Student: The target is the SPBc2 prophage-derived thioredoxin-like protein YosR, with this sequence: MKVQVLTTPGCSTCNTLEKMLEKLGIHYDLIDVTEEPEFLEKYPIFTAPGLVIDDKLEFVGIPKLVELEKKLSK

The starting nanobody is: QLQLVESGGGLVQAGGSMRLSCAASGTISGYIVGWHRQAPGKQRELVARILVTFTDYDDSVKGRFTISRDNTKNTVYLQMNSLKVEDTAVYYCAAIDAVRYLFGIGFEYWGQGTQVTVSS

A model of the two together, with the target as the first chain:
């Protein structure tokens, strides 16, 4: 399972999502869209963070824990 | 300096349809483009926005309005169907670089607006 977090510098909500993933024991990569803006063409978002799971944008912002756990269990 | 010019506004009967166009002076690739409207005595409100193929709408227009874009023409459209008298407003096209938007910066480039009047 490949998990990527689309983030910007100084994004406090991104830090919140990262802490949620860490509590769940999920390994993830950070993608700073200011350095890799092509990710916004592939995974367009209006707000950070974006949560990409197995090459699909699954959530934008802070997901509800129940929905996040369901997506990560498969 | 990206410049935006709206067109397609006018008078239409309630229940009718109208398509607005927003022509940009340069590439809109990498930009969020939004349609906003301002009715007399009201605050300007975001109606629809688009980044690449991802779209978002105000609840008052969902199912009736469709935003789309043609990058080859640097043009964004707003198809308005089932028009209501309360849709009467000046419609503005606005744009901002997608990365700047994610930093919380508001729309930076604005057109002059086009009047849409819906008569009963």
């Amino acid at each position: 399972m490949k998990v990527q977090v689309l983030t910007t510098p100084g994004c406090s909500t991104c830090n919140t999502l990262e802490k949620m993933l860490e509590k769940l024991g999920i390994h993830y990569d950070l993608i700073d869209v200011t350095e890799e803006p092509e990710f916004l063409e592939k995974y367009p978002i209006f707000t950070a963070p974006g949560l990409v799971i197995d090459d699909k944008l699954e959530f934008v912002g802070i997901p509800k824990l129940v929905e996040l756990e369901k997506k990560l269990s498969k | 300096q990206l410049q935006l010019v709206e067109s397609g506004g006018g008078l239409v009967q309630a229940g009718g349809s109208m398509r607005l166009s927003c022509a940009a002076s340069g590439t809109i690739s990498g930009y969020i483009v939004g349609w906003h409207r301002q009715a007399p005595g009201k605050q300007r409100e975001l109606v629809a926005r688009i980044l690449v193929t991802f779209t978002d709408y105000d609840d008052s227009v969902k199912g009736r309005f469709t935003i789309s874009r043609d990058n080859t023409k640097n043009t964004v459209y707003l198809q308005m169907n089932s028009l209501k008298v309360e849709d009467t407003a000046v419609y503005y096209c606005a744009a901002i670089d997608a990365v700047r938007y994610l930093f919380g910066i508001g729309f930076e480039y604005w057109g002059q607006g086009t009047q849409v009047t819906v008569s009963s």

Tutor: Every structure and every change in binding here is predicted rather than measured.

Student: Numbering straight along each chain, what does V99T do in the binder's CDR3?

Tutor: It leaves predicted binding about the same, so the starting design remains our reference, the best so far. Val99 rests against the target's Thr34, and so does threonine. The two have nearly the same branched shape, which may matter more here than whether one branch is polar.

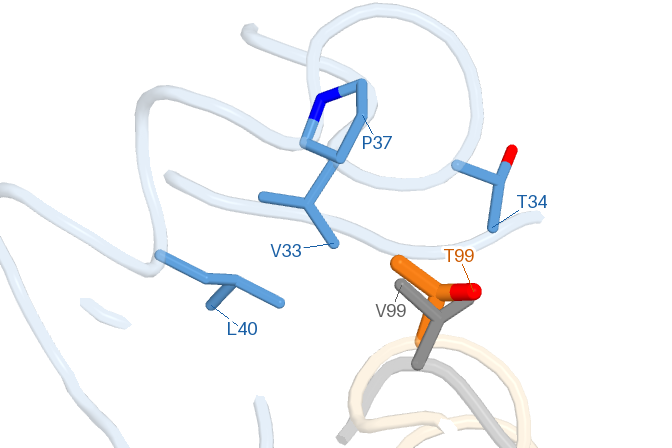
V99T near the target's Thr34 and Pro37, with the old side chain gray, the new one orange and target residues blue. Throughout, dashed lines are the polar contacts of just the one model drawn; the discussion ignores those that don't recur across predictions.

Student: What about D56V, in CDR2?

Tutor: That mutant comes out behind in the prediction. Asp56 lies against the target's Phe46, while the valine version cannot be placed reliably on the target. A greasy side chain might seem a natural partner for a ring, but this position may need some polarity.

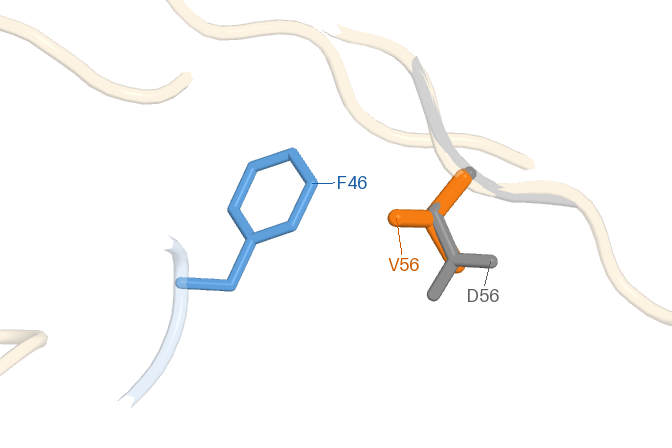
D56V laid onto the earlier design's pose, beside the target's Phe46.

Student: And R49F, also in CDR2?

Tutor: It is predicted to destabilize the complex. Arg49 also meets the target's Phe46, and arginine's flat, charged end often suits an aromatic face. With phenylalanine the binding arrangement is uncertain, so we cannot assume that the two rings would stack.

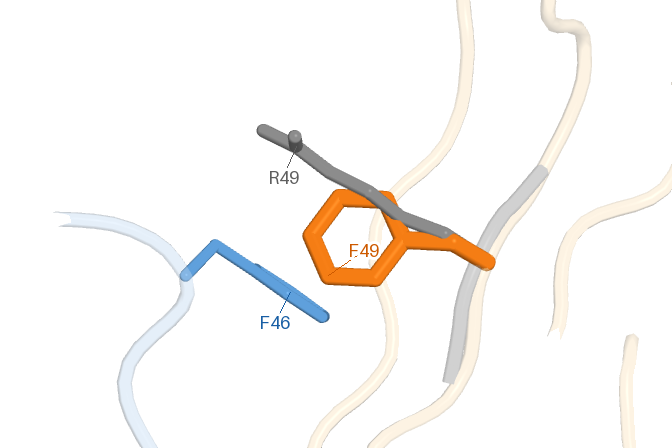
R49F superimposed on the earlier design's pose, with the target's Phe46.

Student: How does L102T fare?

Tutor: The modelled interaction gets weaker. Leu102 in CDR3 reaches the target's Thr8, Leu40, Ile45, Phe46 and Thr47. Threonine is shorter and more polar, so it probably fills this largely nonpolar site less well, although the mutant has no dependable structure to confirm that.

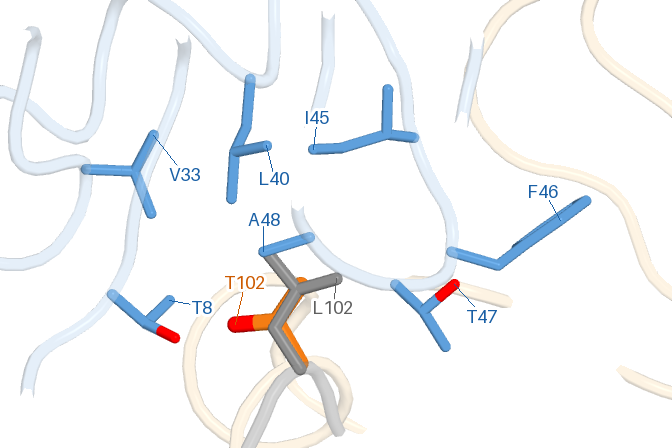
L102T among target residues including Leu40, Ile45, Phe46 and Thr47.

Student: What happens with I50A?

Tutor: It gives a predicted loss. Ile50 in CDR2 only grazes the target's Phe46, and the alanine mutant's placement is unclear. So little direct contact hardly explains the result; perhaps isoleucine supports the shape of its own loop.

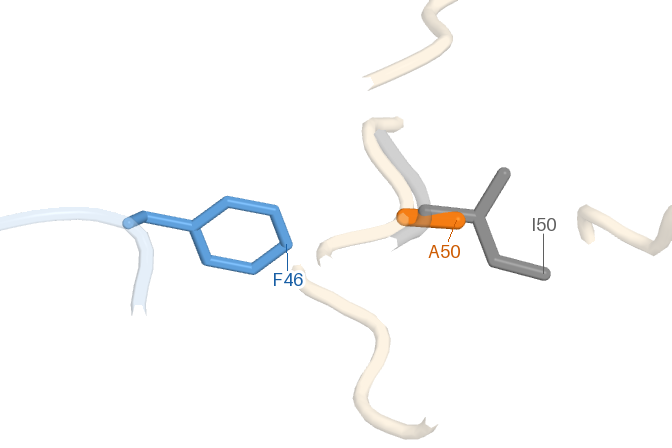
I50A overlaid on the earlier design's pose, near the target's Phe46.

Student: What does Y101F do?

Tutor: It falls behind the starting design in the prediction. Tyr101 in CDR3 leans on the target's Phe46. Phenylalanine keeps the ring and drops the hydroxyl, yet no trustworthy bound arrangement emerges. The hydroxyl seems to matter, though the contacts do not show why.

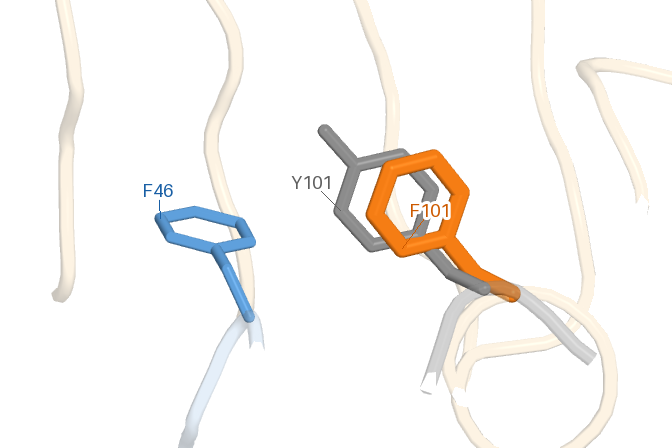
Y101F next to the target's Phe46.

Student: And F103L, further along CDR3?

Tutor: That brings a large predicted gain, and the mutant becomes the reference. Phe103 sits against the target's Thr8, Pro9 and Thr34; leucine keeps Thr8 and Thr34 and lets go of Pro9. Elsewhere, the binder's Val99 picks up the target's Pro37, in a helix, while Leu102 loses its contact with Thr8. The smaller side chain may let CDR3 settle into a more comfortable fit.

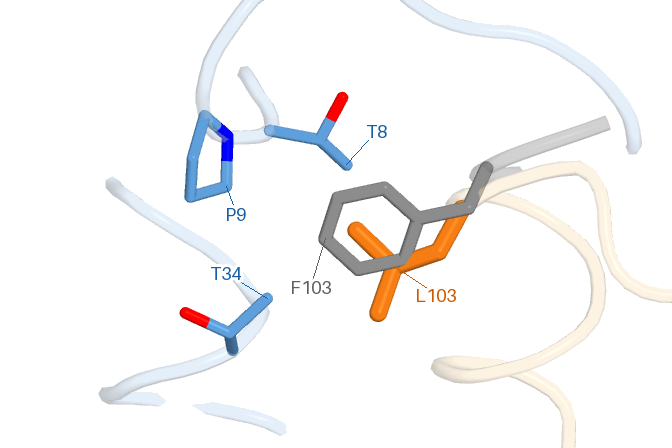
F103L with the target's Thr8, Pro9 and Thr34.

Student: With Leu103 carried forward, what does L51V do?

Tutor: It weakens the modelled interaction. Leu51 in CDR2 touches the target's Pro44 and Phe46, and valine touches both as well. Since the partners are unchanged, I can only infer that the shorter side chain meets them less snugly.

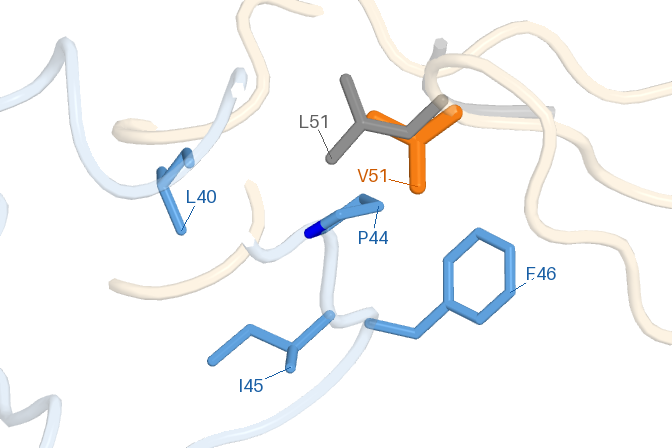
L51V beside the target's Leu40, Pro44, Ile45 and Phe46.

Student: How about F54W?

Tutor: It is predicted to destabilize the complex considerably. Phe54 in CDR2 lies along the target's loop at Pro44, Ile45 and Phe46. Tryptophan retains Pro44 and Phe46 but loses Ile45, despite being larger. Its double ring may be too bulky to sit well there.

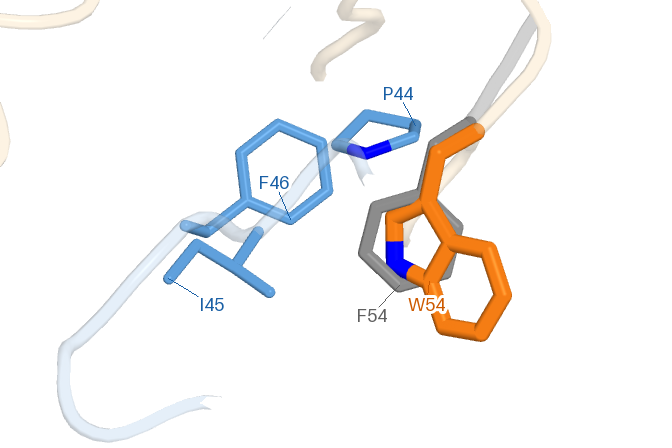
F54W against the target's Pro44, Ile45 and Phe46.

Student: What does Y101F do now that Leu103 is present?

Tutor: Again there is a predicted loss. In this reference Tyr101 only brushes the target's Phe46, whereas phenylalanine makes fuller contact with it. Closer contact between rings is evidently not enough, and both backgrounds point to some role for the hydroxyl.

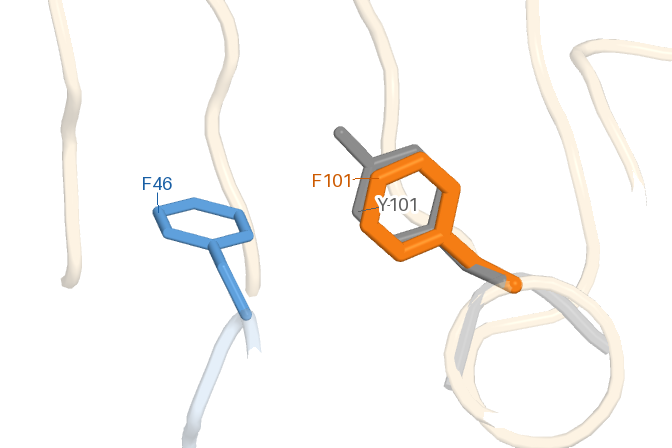
Y101F in the Leu103 background, with the target's Phe46.

Student: What about T53D, in CDR2?

Tutor: It comes out ahead in the prediction and joins F103L in the reference. Thr53 has no consistent contact with the target, and aspartate only just reaches the target's Pro44. That offers little explanation. An effect on the loop's shape or local charge is possible, but speculative.

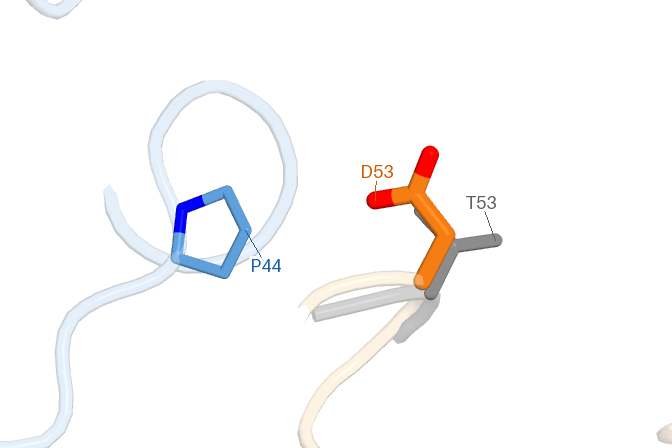
T53D near the target's Pro44.

Student: How does A98L compare with that reference?

Tutor: It gives a large predicted loss. Ala98 in CDR3 lightly touches the target's Leu40, and with leucine there the binder has no convincing placement. The likely reading is that there is room for a methyl group but little more.

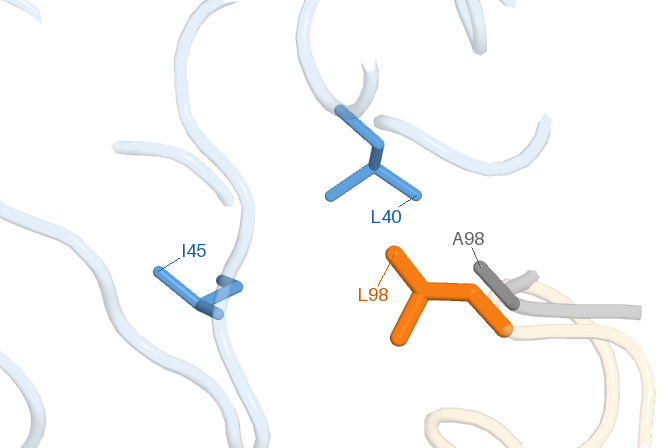
A98L beside the target's Leu40 and Ile45.

Student: And F54A?

Tutor: The modelled interaction gets stronger, so the reference now carries T53D+F54A+F103L. Alanine still meets the target's Pro44 and Phe46, while giving up phenylalanine's contact with Ile45. Tryptophan loses that same contact with the opposite outcome, so Ile45 alone cannot explain both. Size fits better: a small side chain may let CDR2 sit more easily against the target's loop.

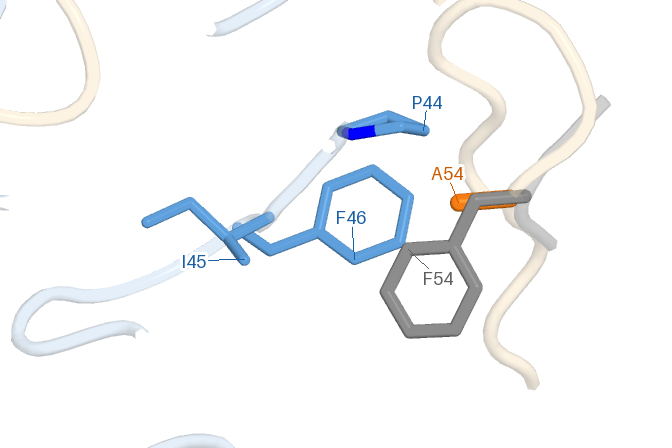
F54A with the target's Pro44, Ile45 and Phe46.

Student: What happens with L102W?

Tutor: It comes out far behind in the prediction. Leu102 nestles against the target's Leu40, Ile45, Phe46 and Thr47. Tryptophan keeps these, adds Leu6, Thr7, Thr8, Val33 and Ala48, and hydrogen-bonds to the backbone of Ile45 and Phe46. Meanwhile the binder's Leu103 loses the target's Thr8. The big ring may win its contacts by pushing the rest of CDR3 out of position.

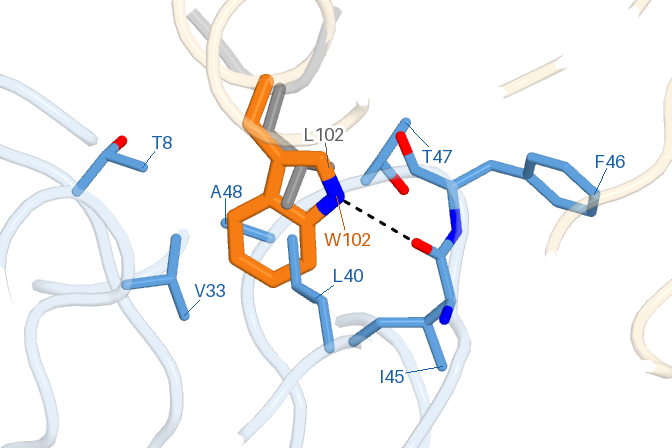
L102W among target residues including Thr8, Val33, Leu40, Ile45 and Phe46.

Student: What does S29G do, over in CDR1?

Tutor: Predicted binding is essentially unchanged, and the reference keeps serine. Ser29 skims the target's Glu41, while glycine makes no lasting contact. That light touch apparently contributes little.

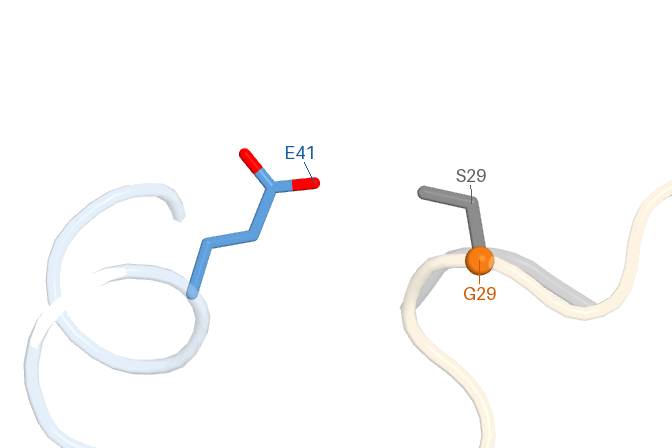
S29G near the target's Glu41.

Student: How about L51F?

Tutor: It draws level in the prediction, so Leu51 stays. Phenylalanine keeps the target's Pro44 and Phe46 and adds Leu40. The backbone of the binder's Gly30 gains a hydrogen bond to the target's Glu41, but the binder's Val99 loses Pro37. These changes may cancel out. Taken with valine, this suggests that position 51 needs at least leucine's reach.

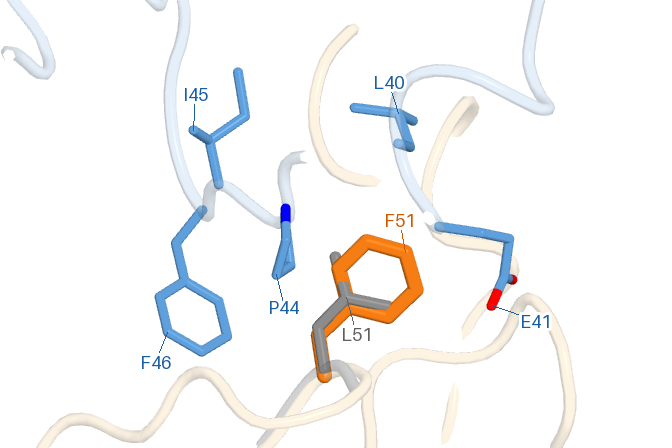
L51F with target residues including Leu40, Glu41, Pro44 and Phe46.

Student: And L102Y?

Tutor: It is predicted to destabilize the complex. Tyrosine keeps leucine's partners, adds the target's Thr8 and Val33, and hydrogen-bonds to the backbone of Ile45, Phe46 and Thr47. The binder's Tyr101 also gains a hydrogen bond to the Phe46 backbone. As with tryptophan, however, Leu103 comes away from the target's Thr8. With threonine behind too, the site seems to prefer a medium-sized nonpolar side chain.

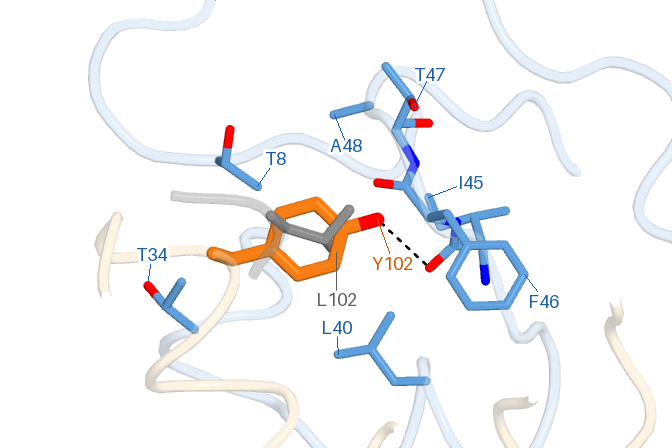
L102Y among target residues including Thr8, Leu40, Ile45, Phe46 and Thr47.

Student: What does D56T do?

Tutor: The modelled interaction holds steady, and Asp56 is retained. Both side chains rest against the target's Phe46, so the negative charge appears dispensable. Threonine resembles valine but carries a hydroxyl, which hints that polarity matters. The comparison is loose, because D56V sits in the starting background.

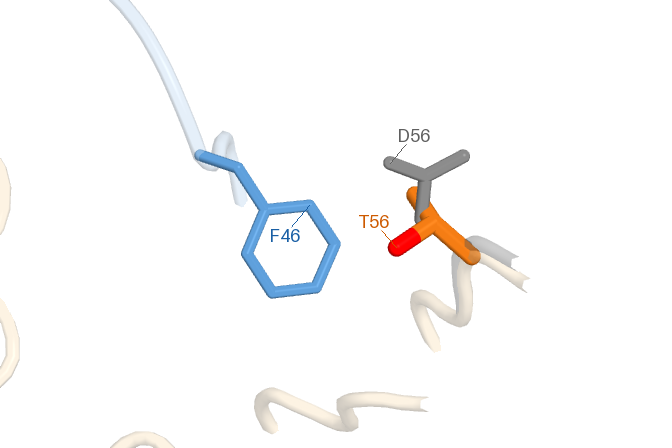
D56T beside the target's Phe46.

Student: And R49H?

Tutor: There is no clear predicted gain or loss, so Arg49 stays. Histidine meets the target's Phe46 just as arginine does. Both offer a flat, polar, nitrogen-bearing group, which may be what phenylalanine lacks, though R49F also belongs to the starting background.

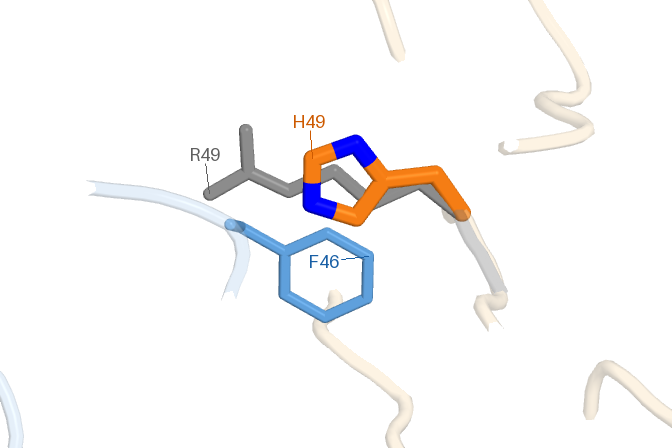
R49H next to the target's Phe46.

Student: Which design is best overall?

Tutor: The one with T53D+F54A+F103L, which comes out far ahead of the start in the prediction and has a confidently modelled interface. Its sequence is: QLQLVESGGGLVQAGGSMRLSCAASGTISGYIVGWHRQAPGKQRELVARILVDATDYDDSVKGRFTISRDNTKNTVYLQMNSLKVEDTAVYYCAAIDAVRYLLGIGFEYWGQGTQVTVSS

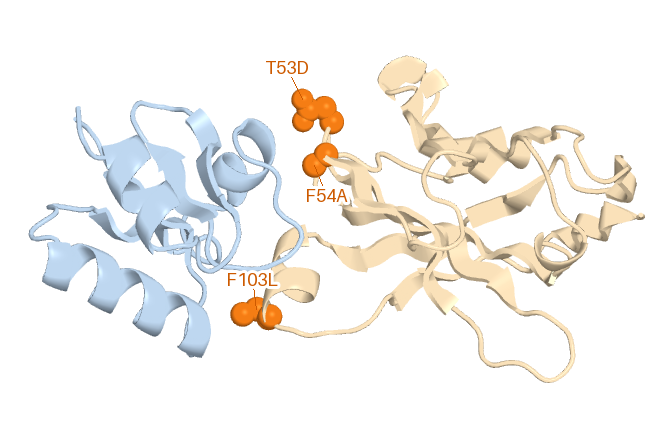
The whole final complex, with the target pale blue, the binder pale orange and the side chains of T53D+F54A+F103L as orange spheres.

Student: So what does this target want from a binder?

Tutor: The predictions favor a binder that surrounds the target's Phe46, here using Ile32 from CDR1, Arg49, Leu51, Ala54 and Asp56 from CDR2, and Tyr101 and Leu102 from CDR3. Around that center, the binder's Val52 covers the target's Glu41 and Pro44, Val99 covers Thr34 and Pro37, and Leu103 covers Thr8 and Thr34.

In CDR3 they favor leucine at both 102 and 103, tyrosine at 101 and a small residue at 98, with valine or threonine at 99. In CDR2 they favor alanine at 54, aspartate at 53, isoleucine over alanine at 50, and leucine or phenylalanine at 51. Polar side chains do best at the other two CDR2 sites varied: arginine or histidine at 49, and aspartate or threonine at 56.

They argue against added bulk at 54, 98, 102 and 103, against shortening 50, 51 or 102, and against purely nonpolar replacements at 49, 56 and 101. On this surface, a side chain of fitting size appears to do more for predicted binding than extra contacts or hydrogen bonds.